# Shaping a nanobody against a Streptomyces anti-sigma factor antagonist

The target, an anti-sigma factor antagonist from Streptomyces: MEEGQYYPRLDGPRRAAGGTTVLELRGDLDILAVSVLSDRLDEFTGAQGADLVIDLRAVTFIDCAGLSLLSRARHRTRQRGGRLRLTGVVAGGSVARLLRMTGLRGDFETVPEEAGSEDALAADGADRDGLPAGADDIAVA

The starting binder, a 115-residue nanobody: QVQLQESGGGLVQAGGSLRLSCAASGSTSGTLYDTWYRQAPGKQREWVATMFIGGLTDYASSVEGRFTLSRDNAKNTVYLQMNSLKPEDTAVYYCNLRIGRTDYWGQGTQVTVSS

A model of the two together, with the target as the first chain:
């Protein structure tokens, strides 16, 4: 039986400029994805100081079980001094809708989808103006 | 609204066990996280364990292997099973429930582990 476009897969790692590691998730992010992807994701998110981008452009569906993969990945990374960003969150797509509906959109930093270029992720200038985000930002977790 | 009732704290000898409960009242539809924190006197609040939407968990290294989260959906309750307790586990334990963008907190339950 060949694996279809809906079978959950993790492709990568791919190194972007500046030491960022990109992991591409593909297919349906559901309870099967939890079963088949959790250990592999834990290898990356358990590293100290990891700088990760999860690319979601090839995700075809996500439910609460799949959201658990993303939430756990973010949490594990931050607890170990790293950061995790999402890319490929298509406007109007399944991932964007679920993040909005659950209120988790503000928990995830997103970056623009790049057209195969490594440089867009490395160009993140983190030097802020010092202005606080005026927001109902929920930072406690 | 949602109210959280923590229970199960108390005094226990080192090496003993306790099970903490966090019972939620009200609508918990859309719960994203169930998290335990603890705070010893004079110390910063410390993350202990989190259960994520969909059932995955993560634990602080100081408690991994000794503490276990579980959930009873019918009772709308999250449990923290604490085994092999150490005096260093002495703290007030707080339950946090994230629904949407809102965090709900319990009042805390005292755990005291004597040597």

The site centred on a helical stretch of the target carrying Leu67, Ser68, Arg72, His75, Arg76 and Arg80. The binder's CDR2 loop lay against it, while CDR1 and CDR3 reached a neighbouring target patch around Thr102, Leu104 and Asp107. Residues are numbered sequentially along each chain, without an antibody scheme.

Nothing was measured in a lab, so all structures and binding effects here are predictions. Each step swapped binder residues in the reference, the best design up to that point.

## CDR2 and CDR3, from Ser68 to Asp107 of the target

The first step was R98L/D103L. Binder Arg98 had a salt bridge to target Asp107 and contacts with Gly103 and Ile138, while binder Asp103 grazed the target's tail. The variant was predicted to bind far less tightly than the reference. It could not be placed reliably, but leucine cannot form a salt bridge, a plausible cost.

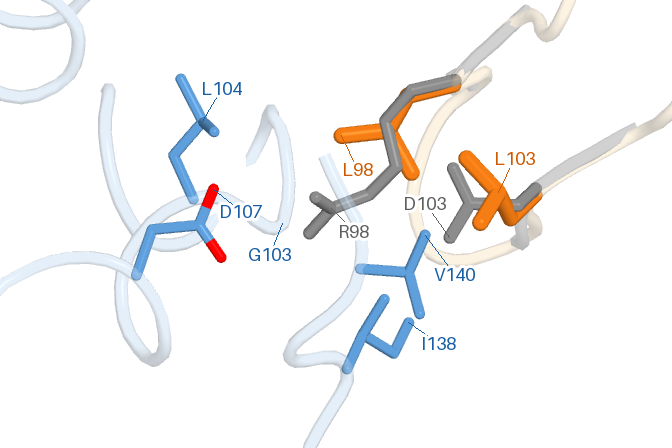
R98L/D103L overlaid on the reference pose near target Asp107 and Ile138, with old side chains gray, new ones orange and target residues blue. Only one of the repeated predictions is pictured each time, with dashes for its possible hydrogen bonds; only those that persist from model to model count as bonds in the text.

Next came G55R/L56I. Binder Gly55 brushed target Ser68, and Leu56 rested against the target's Val34, Ser68, Leu69 and Arg72. In the model, the variant performed much worse than the reference. No dependable pose emerged; an arginine so near the basic helix may have been repelled.

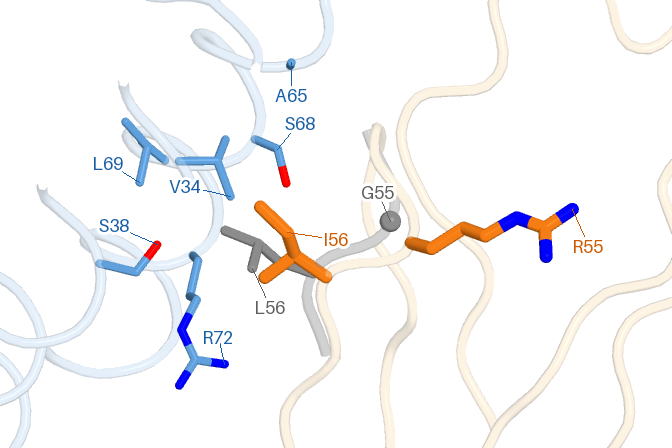
G55R/L56I on the reference pose, beside target Val34, Ser68 and Arg72.

I53E/R98K changed the binder's partner for Asp107 again, along with Ile53, which lay against target Cys64, Leu67 and Ser68. The computed outcome was strongly positive for binding, and this became the reference. Lys98 kept the salt bridge, while Glu53 only grazed Ser68. The binder shifted, bringing its Tyr33 and Thr50 onto target His75 and its Trp47 onto Arg80. That reseating may explain the gain, though neither swap was tested alone.

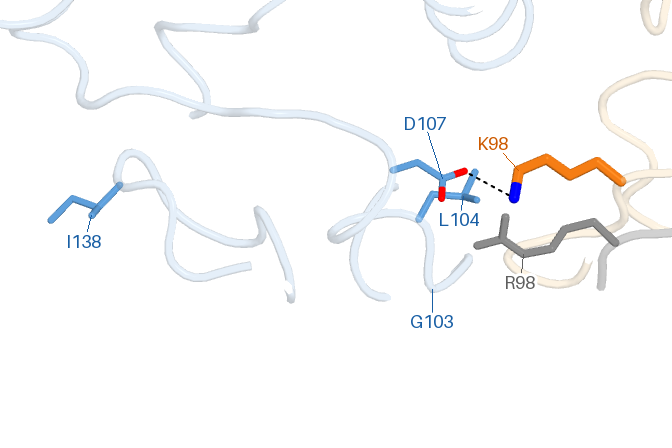
R98K with target Gly103, Leu104 and Asp107.

## Around the target's His75 and Leu104

F52V shrank a binder side chain that sat against target Arg72 and His75. It greatly weakened predicted binding. The pose became uncertain, suggesting that a small, branched valine could not supply the ring's broad packing surface.

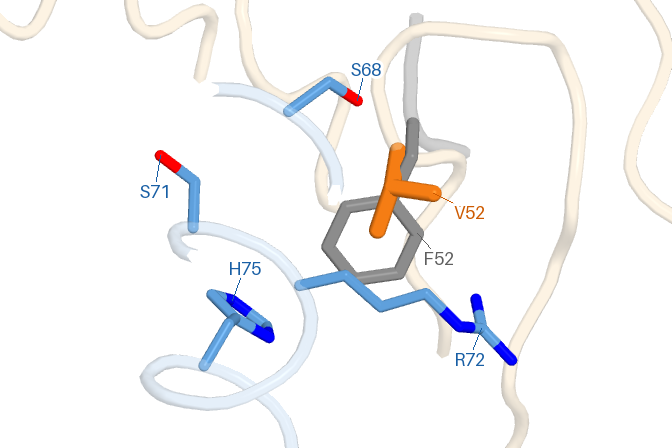
F52V on the reference pose, facing target Arg72 and His75.

L32D/Y33R put charges into CDR1, where Leu32 touched target Leu104 and Tyr33 touched target His75. Expected affinity fell far below that of the reference. There was no trustworthy structure, but burying aspartate against leucine would probably be costly.

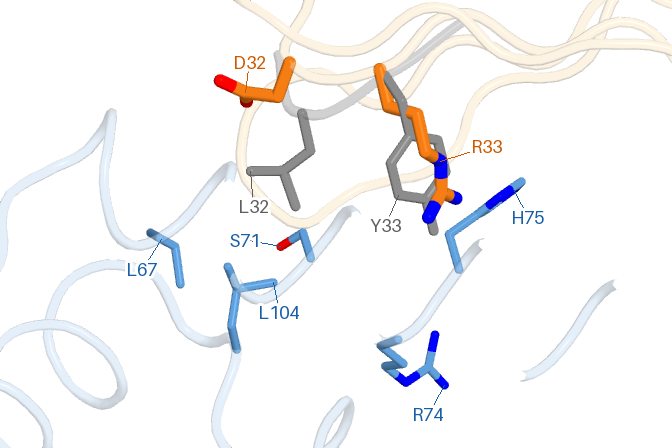
L32D/Y33R on the reference pose, near target His75 and Leu104.

L32I/F52I placed isoleucine at the binder's contact with target Leu104 and at its contact with Arg72 and His75. The modelled complex held together far less tightly than the reference. Its geometry was unresolved, but hydrophobicity alone seemed insufficient, as with valine at position 52.

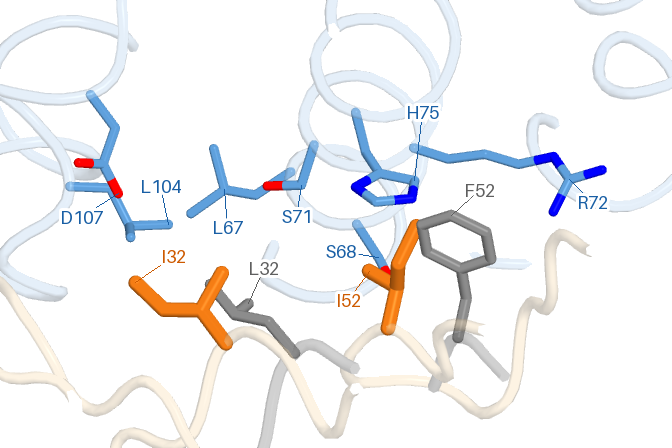
L32I/F52I with target Arg72, His75 and Leu104.

T50I/Y59M replaced binder Thr50, which leaned on target His75, and Tyr59, which skimmed target Arg80. The variant was predicted to perform much worse than the reference. Without a reliable pose, the contacts offered no explanation.

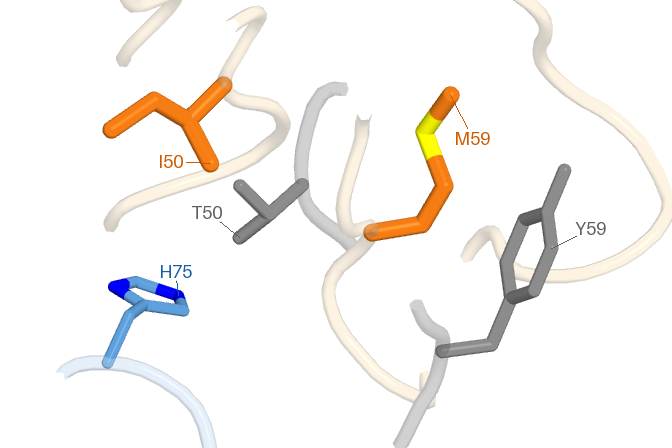
T50I/Y59M with target His75.

F52D/R101V removed the binder's ring from target Arg72 and His75 and its arginine from target Gly103. The computed effect on binding was negative. The nanobody adopted a different pose, with its Val101 at target Ala17 and Arg85 and its Asp52 barely reaching Ala91. An acid facing the basic helix apparently did not suffice to hold the original site.

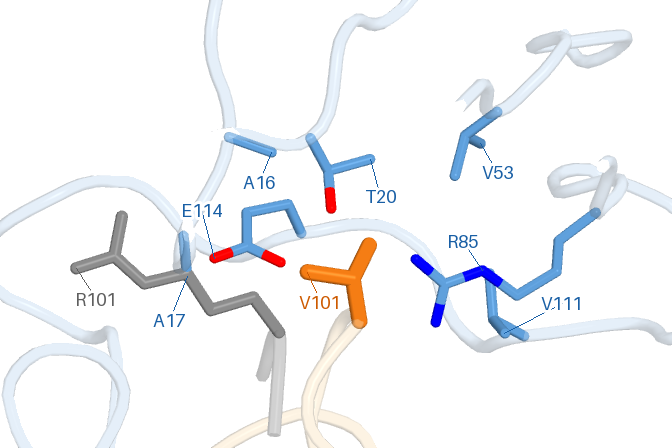
R101V near target Ala17 and Arg85, with the old binder laid onto the new pose.

T35Y/G100Y added rings where binder Thr35 grazed target His75 and Gly100 grazed target Thr102 and Leu104. The pair sharply weakened modelled binding. Tyr100 reached Thr102, but Tyr35 found no steady partner. The binder shifted, its Tyr33 leaving target His75 and its Trp47 leaving Arg80, perhaps because of crowding.

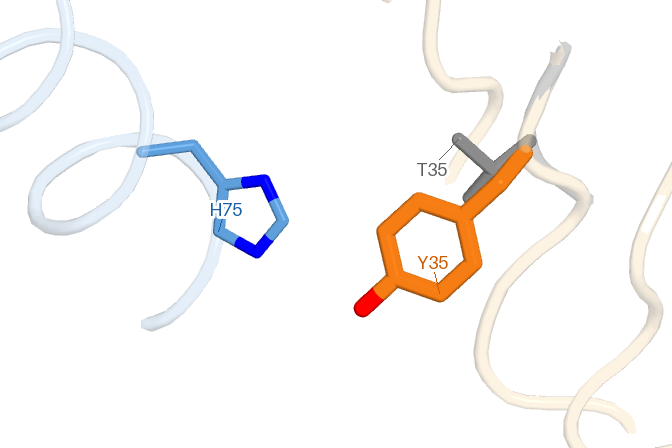
T35Y near target His75, with the old binder laid onto the new pose.

## The helix and its flanks, target Val34 and Thr102

L56Y enlarged a binder residue that by now touched only target Arg72. Predicted affinity improved, and the variant became the reference. Tyr56 kept Arg72 and reached target Val34 and Ser38. Binder Phe52 also gained target Arg76, although Trp47 lost Arg80. The longer aromatic side chain probably helped by spanning two helical stretches.

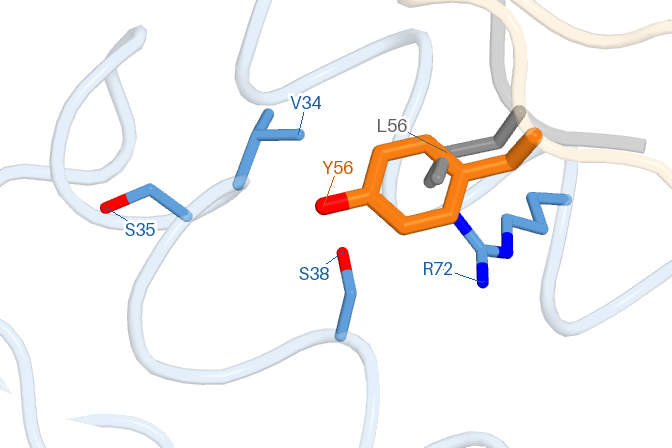
L56Y with target Val34, Ser38 and Arg72.

T50Y/K98F put aromatics in place of the binder's threonine at target His75 and its lysine at target Asp107. The complex was predicted to be far less tight than the reference. No clear pose was found; added bulk, the missing salt bridge or both could have been responsible.

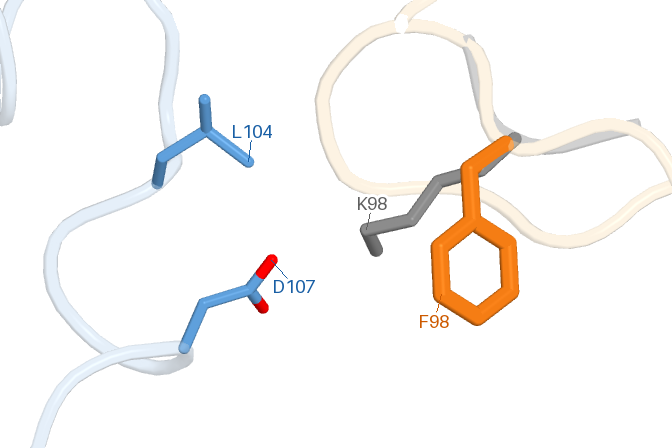
K98F on the reference pose, beside target Leu104 and Asp107.

G54F/G100F replaced two binder glycines, the first without a steady contact and the second just brushing target Thr102 and Leu104. The variant performed better in the model and became the reference. Phe54 settled against target Ile31, Val34 and Ala65, and Phe100 against target Leu67 and Thr102. Binder Leu32 also gained Leu67. Covering these largely nonpolar patches probably helped, though the credit belonged to the pair.

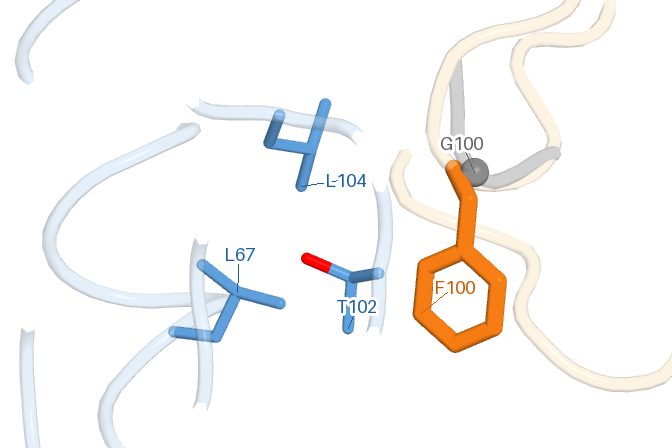
G100F with target Leu67, Thr102 and Leu104.

## Along the target helix, Leu67 to Arg80

L32Y/F52L altered binder Leu32, now against target Leu67, Ser71 and Leu104, and Phe52, against target Arg72, His75 and Arg76. The computed result was strongly negative for binding. In a shifted pose, Tyr32 had no stable contact, and Leu52 kept Arg72 and His75 but lost Arg76. Tyrosine may have been too large for one spot, or leucine too small for the other.

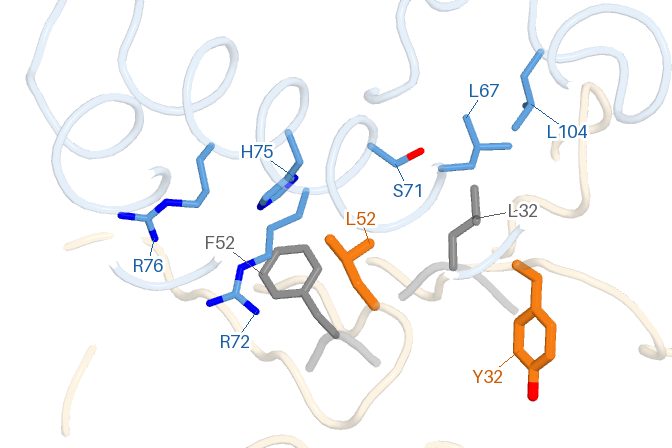
L32Y/F52L with target Leu67, Arg72, His75 and Arg76.

L32R/D58E put a charge at that same leucine position and lengthened binder Asp58, which formed salt bridges with target Arg76 and Arg80. The swaps greatly weakened expected binding. The placement was uncertain, but arginine seemed a poor match for the target's two leucines, and glutamate may have misaligned the bridges.

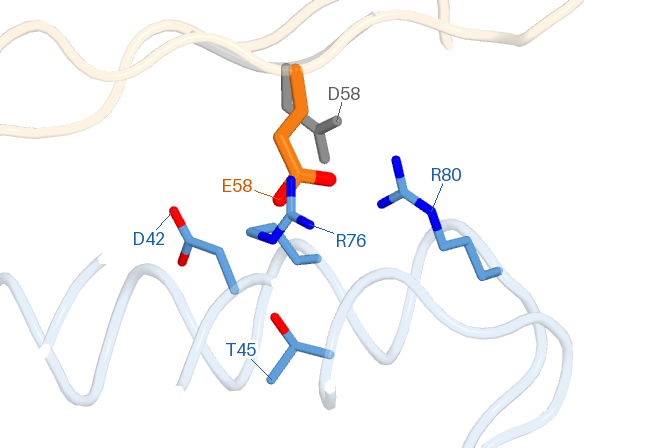
D58E on the reference pose, near target Asp42, Arg76 and Arg80.

## The patches at target Ile31 and Leu67

T35F/F54L changed binder Thr35, at the edge of target His75, and Phe54, which covered target Ile31, Val34 and Ala65. Predicted affinity dropped below that of the reference. Phe35 made no lasting contact, Leu54 traded target Ala65 for Ser35, and binder Tyr56 lost Val34. Poorer coverage of this patch or bulk at binder position 35 may have outweighed the contacts gained elsewhere.

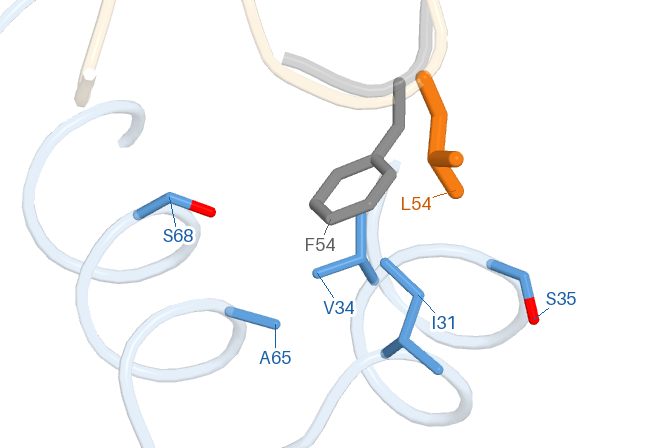
F54L with target Ile31, Val34, Ser35 and Ala65.

T50Q/F100I replaced binder Thr50, now hydrogen-bonded to target His75, and the ring lying on target Leu67 and Thr102. The variant was modelled as binding much less tightly than the reference. It gave no convincing pose; glutamine may have been too long to preserve the hydrogen bond.

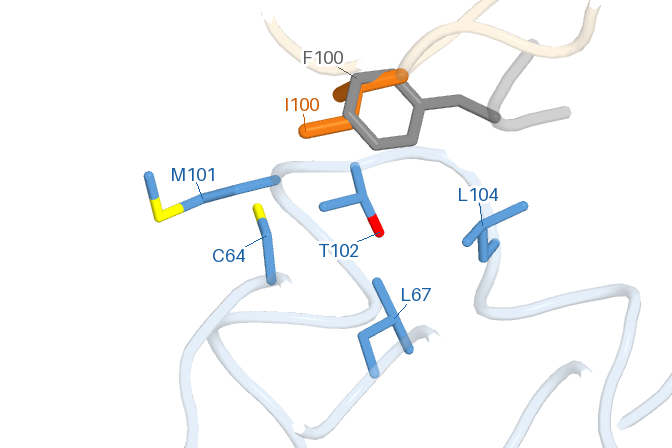
F100I with target Leu67, Thr102 and Leu104.

F100W enlarged the binder's ring at target Leu67 and Thr102. Its predicted performance was about on par with the reference, which stayed in place. Trp100 added target Cys64, but binder Leu32 lost Leu67, so the changes may have cancelled out.

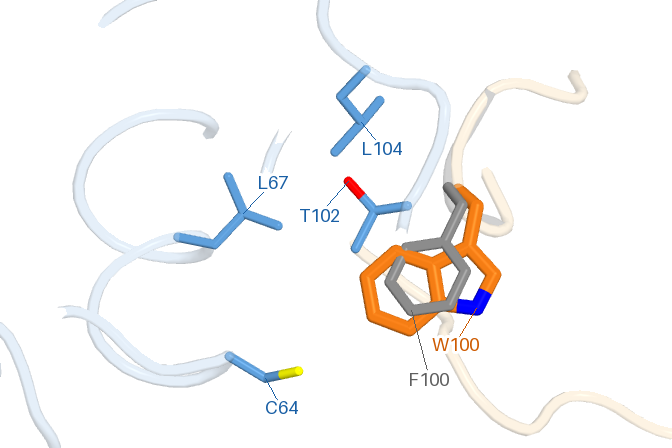
F100W with target Cys64, Leu67 and Thr102.

F100Y/R101G added a hydroxyl to that ring and removed the binder side chain touching target Gly103. The computed outcome was essentially flat for binding, and the reference was kept. Tyr100 added target Cys64, and Gly101 made a backbone hydrogen bond to target Thr102, while binder Leu32 and Glu53 lost Leu67 and Ser68, respectively. This tolerance of Tyr100 hinted that T35Y had been the problem in the earlier pair.

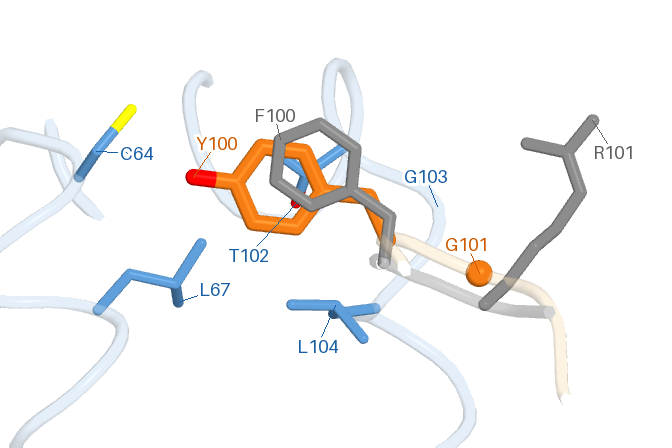
F100Y/R101G with target Cys64, Leu67, Thr102 and Gly103.

## The whole interface

The best design carried I53E/G54F/L56Y/R98K/G100F and was predicted to bind far better than the start, with a confidently modelled interface.

Its sequence: QVQLQESGGGLVQAGGSLRLSCAASGSTSGTLYDTWYRQAPGKQREWVATMFEFGYTDYASSVEGRFTLSRDNAKNTVYLQMNSLKPEDTAVYYCNLKIFRTDYWGQGTQVTVSS

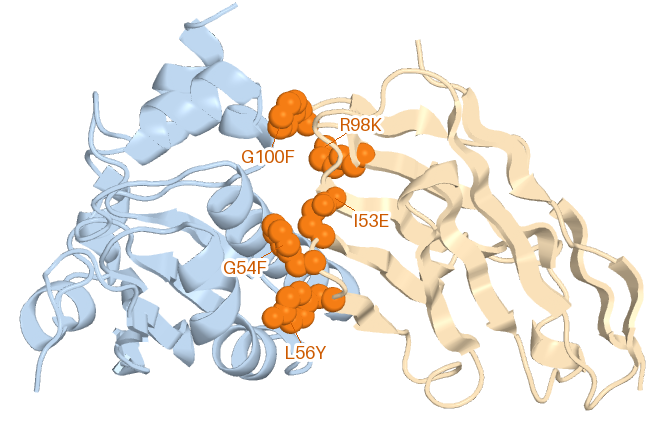
The final complex, with the target pale blue, the binder pale orange and side chains that differ from the start as orange spheres.

Along the target's basic helix, the predictions favored a binder with Phe52 against Arg72, His75 and Arg76, a small polar Thr50 and an aromatic Tyr33 beside His75, and Asp58 paired with Arg76 and Arg80. Nearby, they favored Leu32 against the target's leucines and a positive residue at binder position 98 facing Asp107. Of these, only Phe52 was probed alone.

On the flanks, the predictions favored aromatic binder residues: Phe54 and Tyr56 around target Val34, and a ring at position 100 over target Leu67 and Thr102, where phenylalanine, tryptophan and tyrosine (with R101G) fared similarly. They disfavored designs that lost the ring at binder position 52, replaced Leu32, removed the charge at 98, or added bulk at 35 or 50.